Q: What surface of the target does the binder cover? The target is an Lrp/AsnC ligand binding domain-containing protein from Pseudomonadota, and the binder is a nanobody.

Target sequence: LDLGDTVLVQVTLDSHSDNTLEKFGEMLASIPEVVEAHLVSGDYDYLLRVVVKDTRDYERLLREKLYKIKGIRHSQSSFVLRTLKKADLPLGV

Starting nanobody: DVQLVESGGGLVQAGGSLGLSCAASGTIDSIYSMGWYRQAPGKQREMVATSYSDGEIEYADSAKGRFTISRDNAKNTVYLQMNSLKPEDTAVYYCNYVARYSPYNMYDYWGQGTQVTVSS

Folding the sequences together gives this model.
């Protein structure tokens, strides 16, 4: 049963100062559809995992929440078409 | 590779007019929309106007009747004509382009912003 879609979002910010990177992460905390946010090394700054109902719902999320955040220079959104492997091994339980 | 550059911002008295433009420095295939957002001090960024590639146009309630969005597809440029400006229109204005290569893959691009200041 498919109860929703996962979107992986690569975000590049206008500025790469430590303060700017931290504040972007804080702004994401008010967006419950963003279930993971990772500050990453490489060609972009954040990798987000976003959960929505479908593509139309993602467009709503962009307009209502993500596009309200100052400081994004570019972003790229890719829907997960299928999860081929997911490891969920609890440690020390 | 693609950069968006806004121009036309500045200081204007209440009741005045100002035209903004935004040009892309490269080719963007599959443009879905071109639009304008603004952020006033202490507020979240809000949509002002969006022009979709199918011809549909959306305005924020605060912009209806005063602002007009237009585009020149040959120049990859979007414009915002702002009339009857009010002090509450003071903000940094950002252009936004969205490219959609499929329903499942999108890019959005943002400009650096241009300051508009409306004095009373």

A: It covers a strand running from target Arg73 to Phe79, the neighbouring helical residues Thr55, Glu59, Leu62, Tyr67 and Lys68, and nearby loops. The binder's CDR3 pairs with the strand backbone to backbone, while framework residues meet the region around Tyr67. Numbering is sequential along each chain, not by an antibody scheme. All structures and outcomes here are computed, and none is confirmed by experiment.

Q: With the starting nanobody as the baseline, characterise the effect of D29S+S33A+Y101D+M106Q on binding.

A: Strongly unfavourable: the prediction no longer places the binder reliably. Of these binder residues, only Met106 has steady contacts in the baseline, resting against target Leu62 and pairing with the Ser77 backbone. Polar glutamine may suit that greasy spot poorly, but the other substitutions could share the blame.

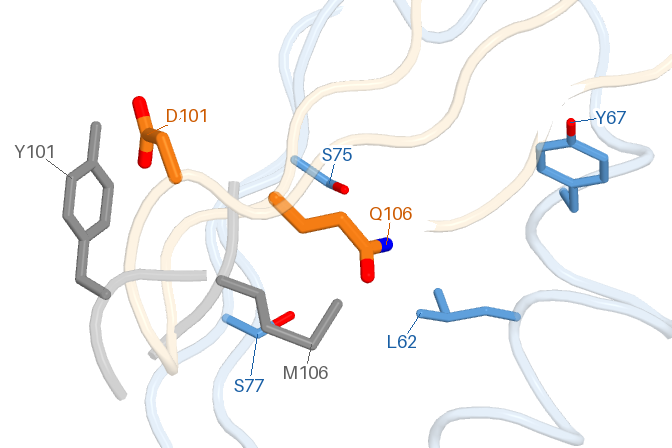
M106Q and Y101D near target Leu62, Tyr67, Ser75 and Ser77, with old side chains gray, new ones orange and target residues blue. Here and below, any dashes link polar atoms that lie close in one sampled model; some don't hold up in repeat predictions, and the text doesn't count them.

Q: State whether R100Y+P103L+N105G+M106I is favourable or unfavourable.

A: Predicted to be very unfavourable, again with no dependable binding mode. Binder Arg100 gives up the charge behind its salt bridge to target Glu59, and binder Asn105 the side chain that hydrogen-bonds to target Ser78. Removing a proline and adding a glycine may also loosen CDR3. These effects cannot be separated.

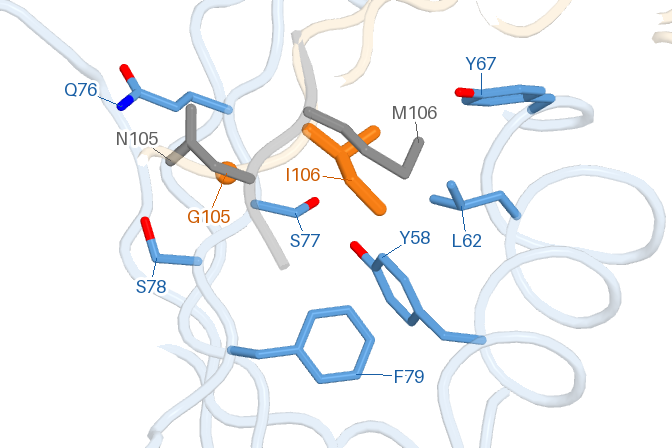
M106I and N105G with target Tyr58, Leu62, Tyr67 and Gln76 to Phe79.

Q: With V98F, is binding tightened or loosened?

A: Loosened, by the look of the prediction. In CDR3, Val98 only grazes target Tyr67, whereas phenylalanine reaches target Leu62. Binder Glu58 also gains a salt bridge to target Arg63, but binder Tyr104 leaves target Thr55 and binder Trp110 stops resting on target Arg73. The larger ring seems to disturb the surrounding fit.

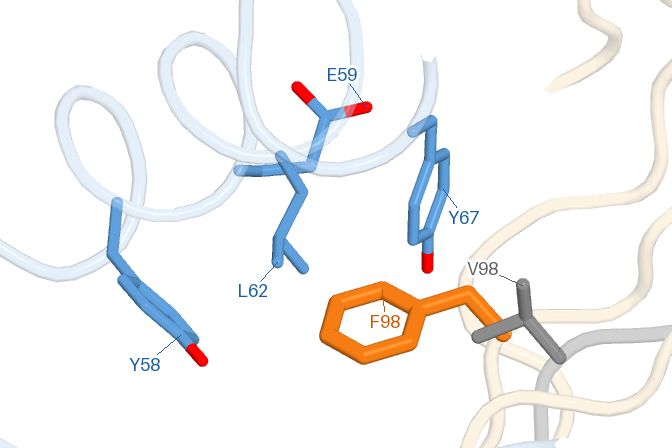
V98F with target Tyr58, Glu59, Leu62 and Tyr67.

Q: Is the N105Y design predicted to bind less well than the baseline?

A: No; better binding is predicted, and this becomes the baseline. Asparagine hydrogen-bonds to target Ser78, while tyrosine bonds to target Gln76 and lies against both residues. A ring with a polar tip plausibly covers this polar strand face better, outweighing binder Tyr104's lost contact with target Leu81.

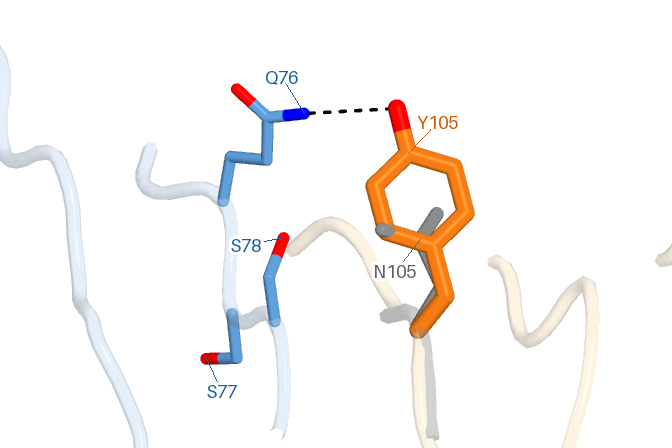
N105Y with target Gln76, Ser77 and Ser78.

Q: Does R100K+P103T+Y104H+Y105W make the association less stable?

A: Yes, it is predicted to become much less stable. Binder Lys100 keeps the salt bridge to target Glu59 but lacks arginine's packing there. Binder residues 103 and 104 largely let go of target Thr55, and binder Trp105 touches target Ser78 without engaging Gln76. Any of these losses could contribute.

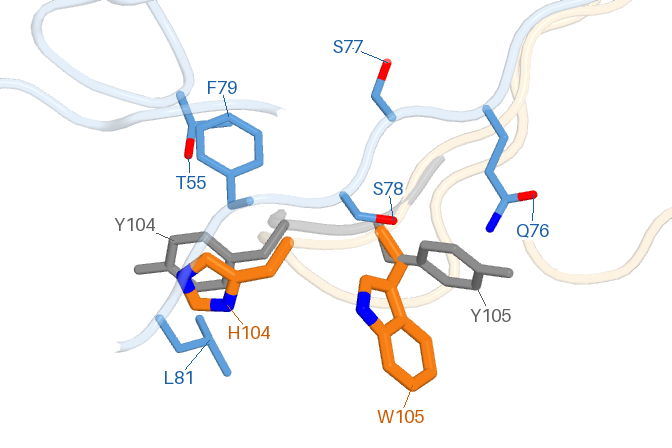
Y104H and Y105W with target Thr55, Gln76 to Phe79 and Leu81.

Q: Might the V98F+Y104I design be expected to bind more poorly?

A: Yes, far poorer binding is expected. Binder Tyr104 normally lies against target Thr55 and Phe79 and pairs with the Phe79 backbone; isoleucine reaches only Leu81. Binder Phe98 meets target Glu59 and Leu62, while binder Met106 shifts from Leu62 toward Thr55 and Phe79. The loop appears to reseat, though neither substitution is isolated.

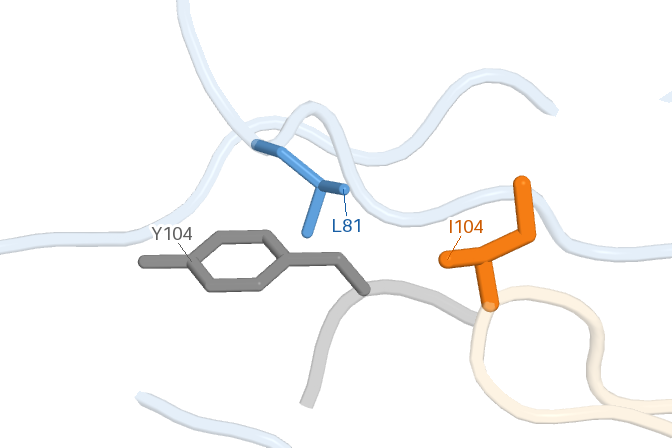
Y104I with target Leu81, the old binder laid onto the new pose.

Q: Characterise the effect of V98F alone, now that the baseline carries Tyr105.

A: Strongly unfavourable: predicted binding suffers badly. The ring lodges against target Tyr58, Glu59 and Leu62. Binder Arg100 loses its salt bridge, binder Met106 leaves Leu62, and binder Tyr104 leaves target Thr55. New contacts from binder Tyr32, Met47 and Tyr52 evidently do not compensate, suggesting that the ring competes with its own neighbours.

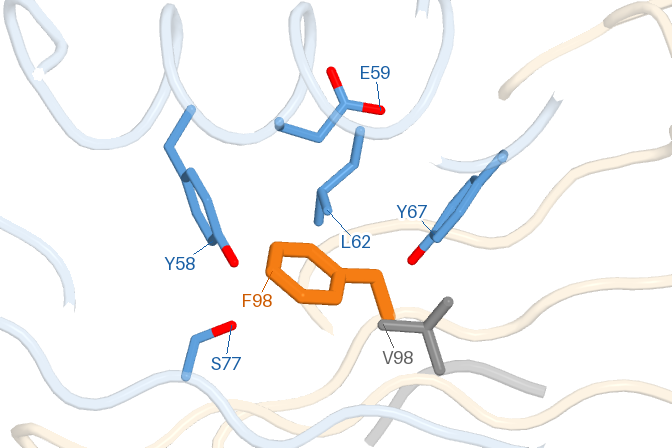
V98F with target Tyr58, Glu59, Leu62, Tyr67 and Ser77.

Q: State whether R100K+Y104S is favourable or unfavourable.

A: Unfavourable, as modelled. Binder Lys100 retains the salt bridge but no longer lies against target Glu59. Binder Ser104 still pairs with and touches target Phe79, yet misses Thr55. Both are smaller than the residues they replace, so reduced surface coverage is a likely cost.

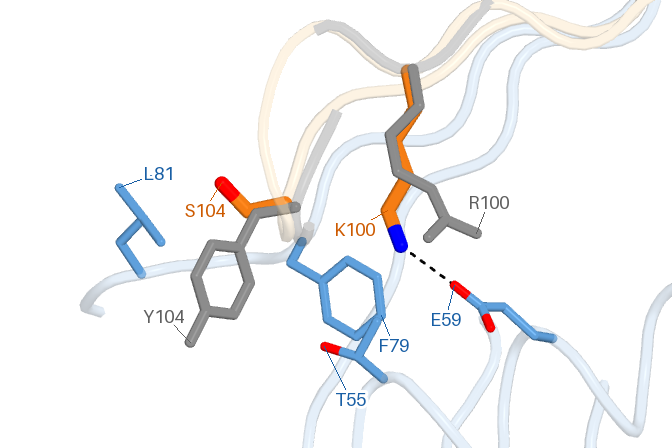
Y104S and R100K with target Thr55, Glu59, Phe79 and Leu81.

Q: With Y109F, is binding tightened or loosened?

A: Seemingly neither, in the prediction, so the baseline keeps tyrosine. Either ring at this CDR3 position rests against target His74, which suggests the hydroxyl adds little.

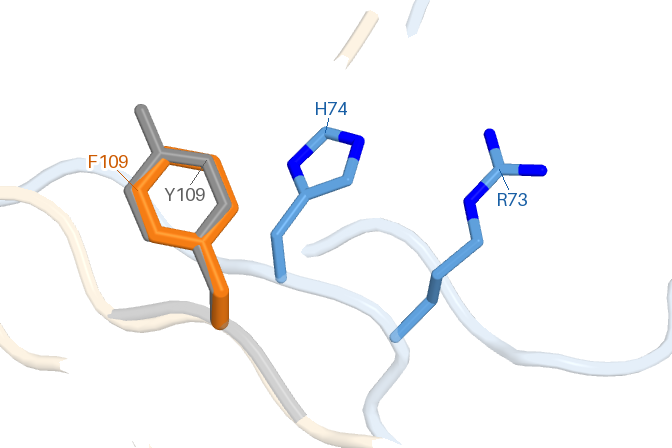
Y109F with target Arg73 and His74.

Q: Is the Y104L design predicted to bind less well than the baseline?

A: Yes, weaker binding is predicted. Leucine preserves the backbone pairing with target Phe79 and touches Phe79 and Leu81, but loses Thr55. Framework Gln44 also parts from target Lys68. Hydrophobicity alone seems insufficient here; tyrosine's flat ring and longer reach may be what spans the patch.

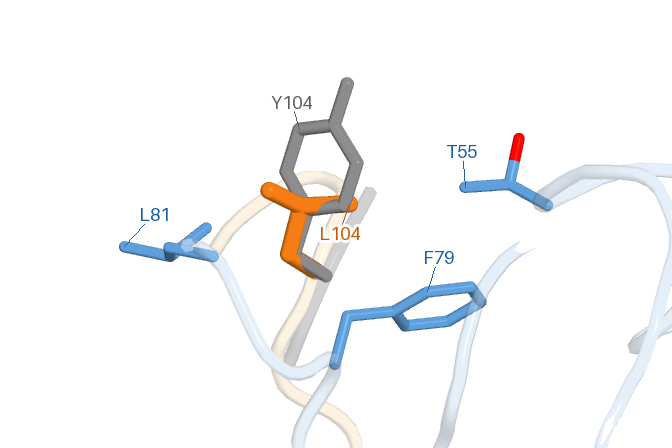
Y104L with target Thr55, Phe79 and Leu81.

Q: Does P103S+D108Y make the association less stable?

A: Yes, far less stable by prediction, with no trustworthy arrangement of the complex. In the baseline, binder Pro103 rests on target Thr55, and binder Asp108 hydrogen-bonds to target Tyr67 and Ser75. A bulky ring may not fit that polar niche, and serine may relax the loop; either could be responsible.

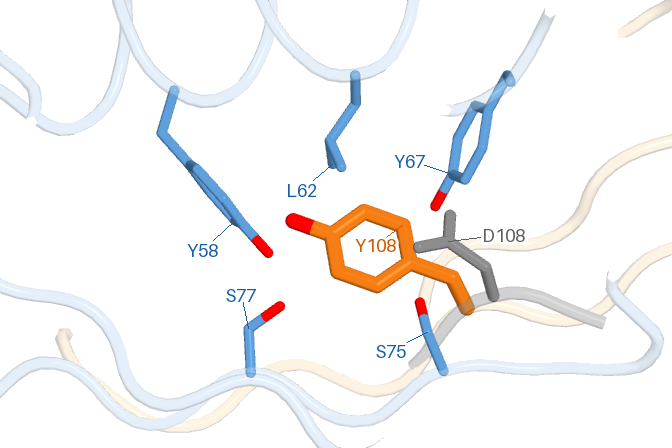
D108Y with target Tyr58, Leu62, Tyr67, Ser75 and Ser77.

Q: Might the V98F+Y107H design be expected to bind more poorly?

A: No; it is predicted to bind better, and both substitutions enter the baseline. Binder Tyr107 merely leans on target Gln76, whereas histidine fits against His74 and Gln76 and hydrogen-bonds to both. Binder Phe98 takes over target Leu62 from binder Met106, and binder Asp108 loses its side-chain bond to target Ser75. Since V98F alone is unfavourable, the gain probably comes from His107 or from the pairing.

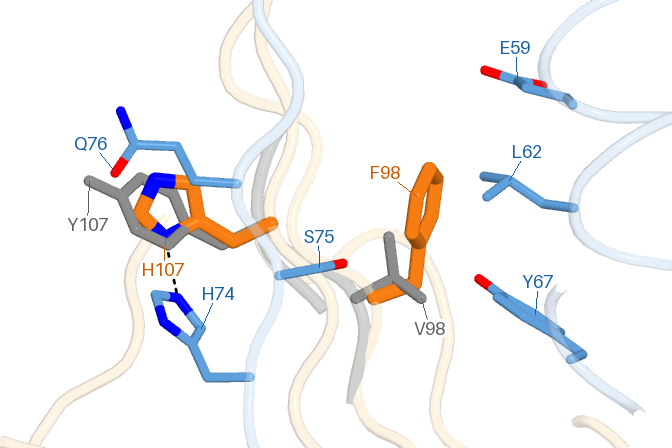
Y107H and V98F with target Glu59, Leu62, Tyr67 and His74 to Gln76.

Q: Characterise the effect of P103L.

A: Strongly unfavourable: the predicted complex loses any well-defined placement. Binder Pro103 only brushes target Thr55 and Phe79, so its contacts do not explain this. Proline restricts the backbone and may hold CDR3 in shape, which would fit the poor showing of the earlier designs that replace it.

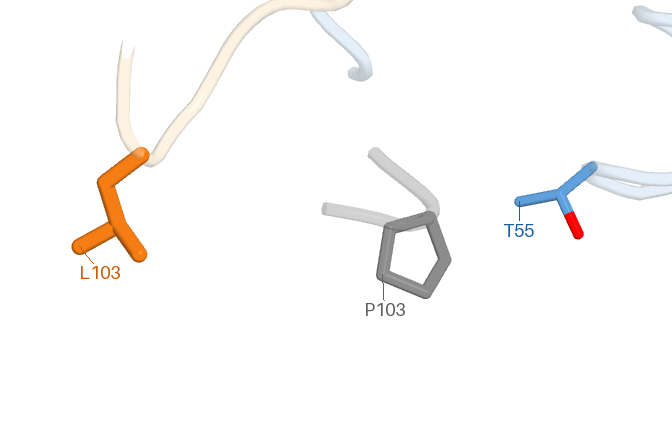
P103L with target Thr55, the variant laid onto the earlier design's pose.

Q: State whether H107D is favourable or unfavourable.

A: Neither; it looks neutral in the prediction, and histidine stays. Aspartate makes the same hydrogen bonds and close contacts with target His74 and Gln76. This position seems to need a compact hydrogen-bonding group rather than a ring.

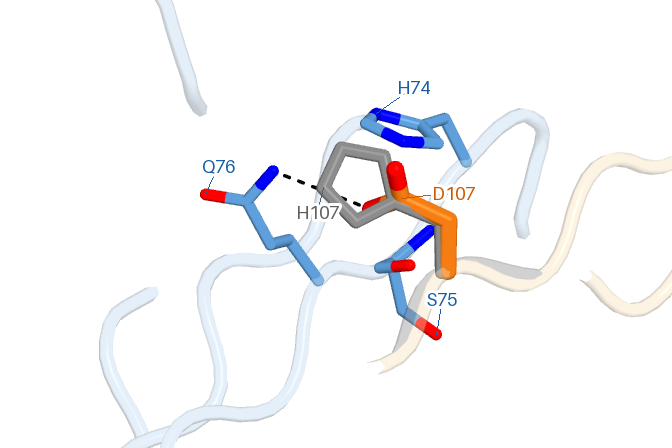
H107D with target His74, Ser75 and Gln76.

Q: With Y32D+N96G+M106Y+H107D, is binding tightened or loosened?

A: Tightened, according to the prediction, and the whole set joins the baseline. Binder Met106 touches target Tyr58; tyrosine spreads across Tyr58, Glu59, Leu62, Ser77 and Phe79, keeping the backbone pairing with Ser77. Binder Phe98 moves from Leu62 to target Tyr67, to which binder Arg100 now hydrogen-bonds, while binder Tyr105 leaves target Ser78.

Binder Asp107 keeps histidine's contacts, and neither Asp32 in CDR1 nor Gly96 steadily touches the target. Filling the space between helix and strand with Tyr106 is the likeliest explanation, but it is not isolated.

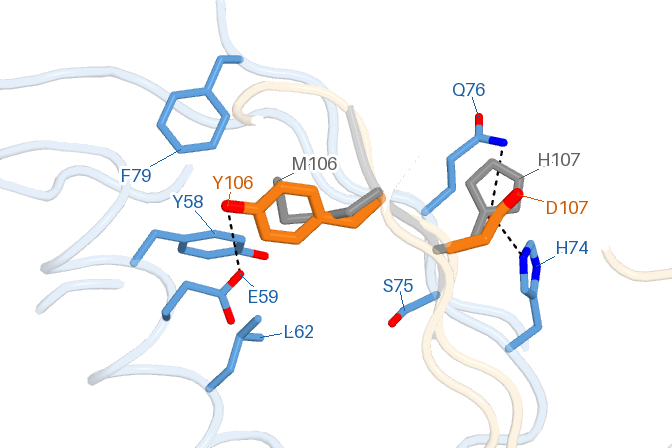
M106Y and H107D with target Tyr58, Glu59, Leu62, His74 to Gln76 and Phe79.

Q: Is the F98H design predicted to bind less well than the baseline?

A: No, comparable binding is predicted, and phenylalanine is retained. Histidine also lies against target Tyr67 and adds a hydrogen bond to it. That bond may simply offset the cost of burying a more polar ring.

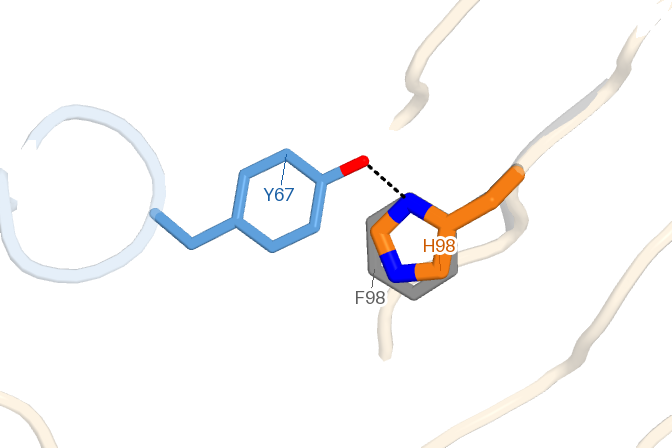
F98H with target Tyr67.

Q: Does F98Y+R100S+Y104F+Y106L make the association less stable?

A: Yes, the prediction is for a large loss of stability, and it settles on no convincing complex. Binder Ser100 cannot reproduce arginine's salt bridge to target Glu59, and binder Leu106 offers less surface than tyrosine. A hydroxyl is also added at binder position 98 and removed at 104. No single cause can be assigned.

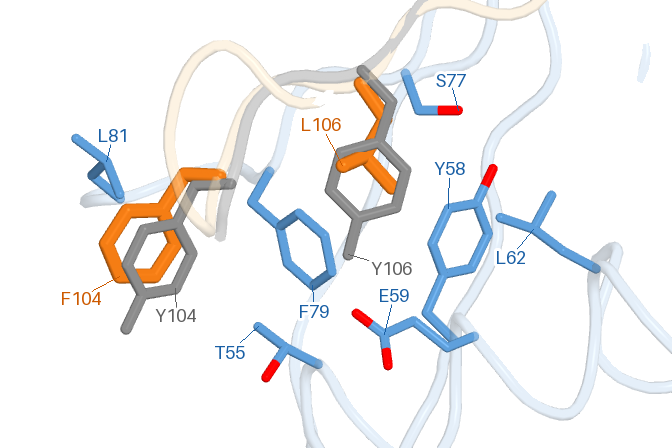
Y106L and Y104F with target Thr55, Tyr58, Glu59, Leu62, Ser77, Phe79 and Leu81.

Q: Might the Y105D design be expected to bind more poorly?

A: Yes, much poorer binding is expected. Tyrosine lies against and hydrogen-bonds to target Gln76, while aspartate makes no lasting contact. Binder Asp107 also loses its hold on Gln76 and its packing against target His74. Aspartate is probably too short, and may repel the nearby Asp107.

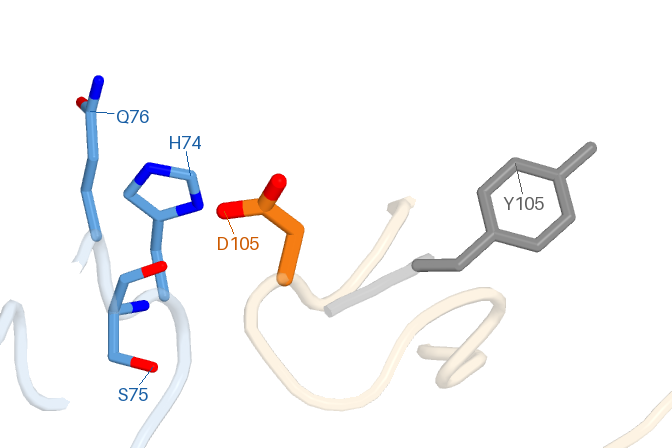
Y105D with target His74, Ser75 and Gln76, the old binder laid onto the new pose.

Q: Characterise the effect of D32Y+F98V+Y101D+Y106M.

A: Strongly unfavourable: predicted binding falls sharply. Binder Met106 keeps target Tyr58, Leu62 and the Ser77 backbone, but gives up packing against Glu59, Ser77 and Phe79. Binder Val98 scarcely reaches target Tyr67, and binder Arg100 loses its hydrogen bond there. Binder positions 32 and 101 make no steady contact either way. This supports a role for the rings at 98 and 106 without separating them.

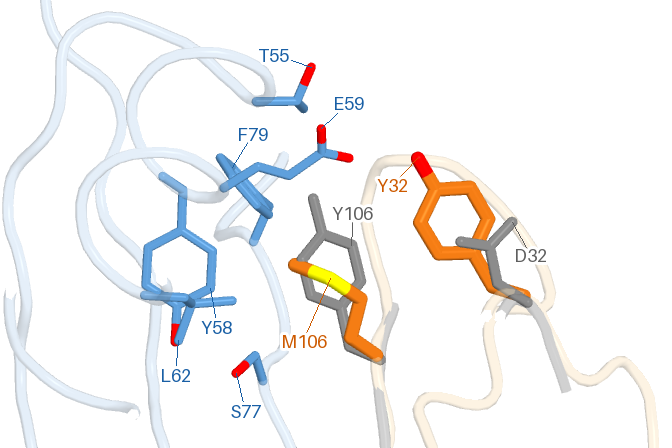
Y106M and D32Y with target Thr55, Tyr58, Glu59, Leu62, Ser77 and Phe79.

Q: Which design is best overall?

A: The standing baseline, which carries Y32D+N96G+V98F+N105Y+M106Y+Y107D relative to the start. It is predicted to bind far better than the starting nanobody, and its interface is modelled with confidence.

Final sequence: DVQLVESGGGLVQAGGSLGLSCAASGTIDSIDSMGWYRQAPGKQREMVATSYSDGEIEYADSAKGRFTISRDNAKNTVYLQMNSLKPEDTAVYYCGYFARYSPYYYDDYWGQGTQVTVSS

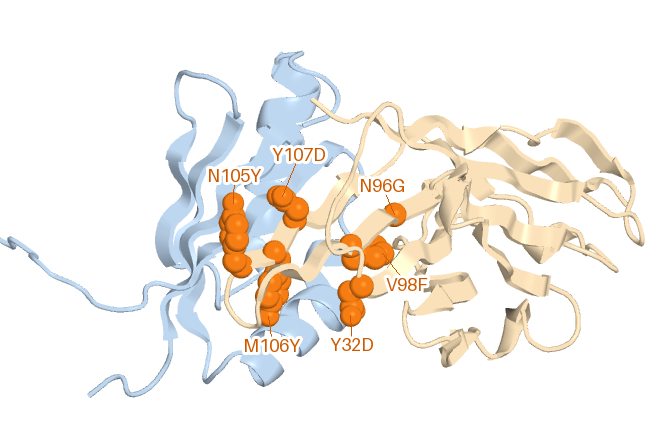
The whole final complex, with the target pale blue, the binder pale orange and side chains that differ from the start as orange spheres.

Q: What does this target want from a binder?

A: The predictions favour a CDR3 laid along the target strand, with binder residues 104, 106, 108 and 110 pairing with the backbones of target Phe79, Ser77, Ser75 and Arg73. On the binder, they favour tyrosine at 104 to span target Thr55, Phe79 and Leu81, tyrosine at 105 to cover target Gln76, and, less certainly, tyrosine at 106 between helix and strand. Binder position 107 suits histidine or aspartate, bonding to target His74 and Gln76, and 109 accepts tyrosine or phenylalanine.

The best design also keeps binder Arg100 against target Glu59, and surrounds target Tyr67 with binder Tyr37, Arg45, Asp108 and Trp110. Phenylalanine or histidine at binder position 98 can join them, but context matters, since phenylalanine introduced alone lowers predicted binding.

The predictions argue against replacing binder Pro103, shrinking Tyr104 or putting aspartate at 105. Designs that change binder Arg100 or Asp108 also fare poorly, though always with other substitutions present.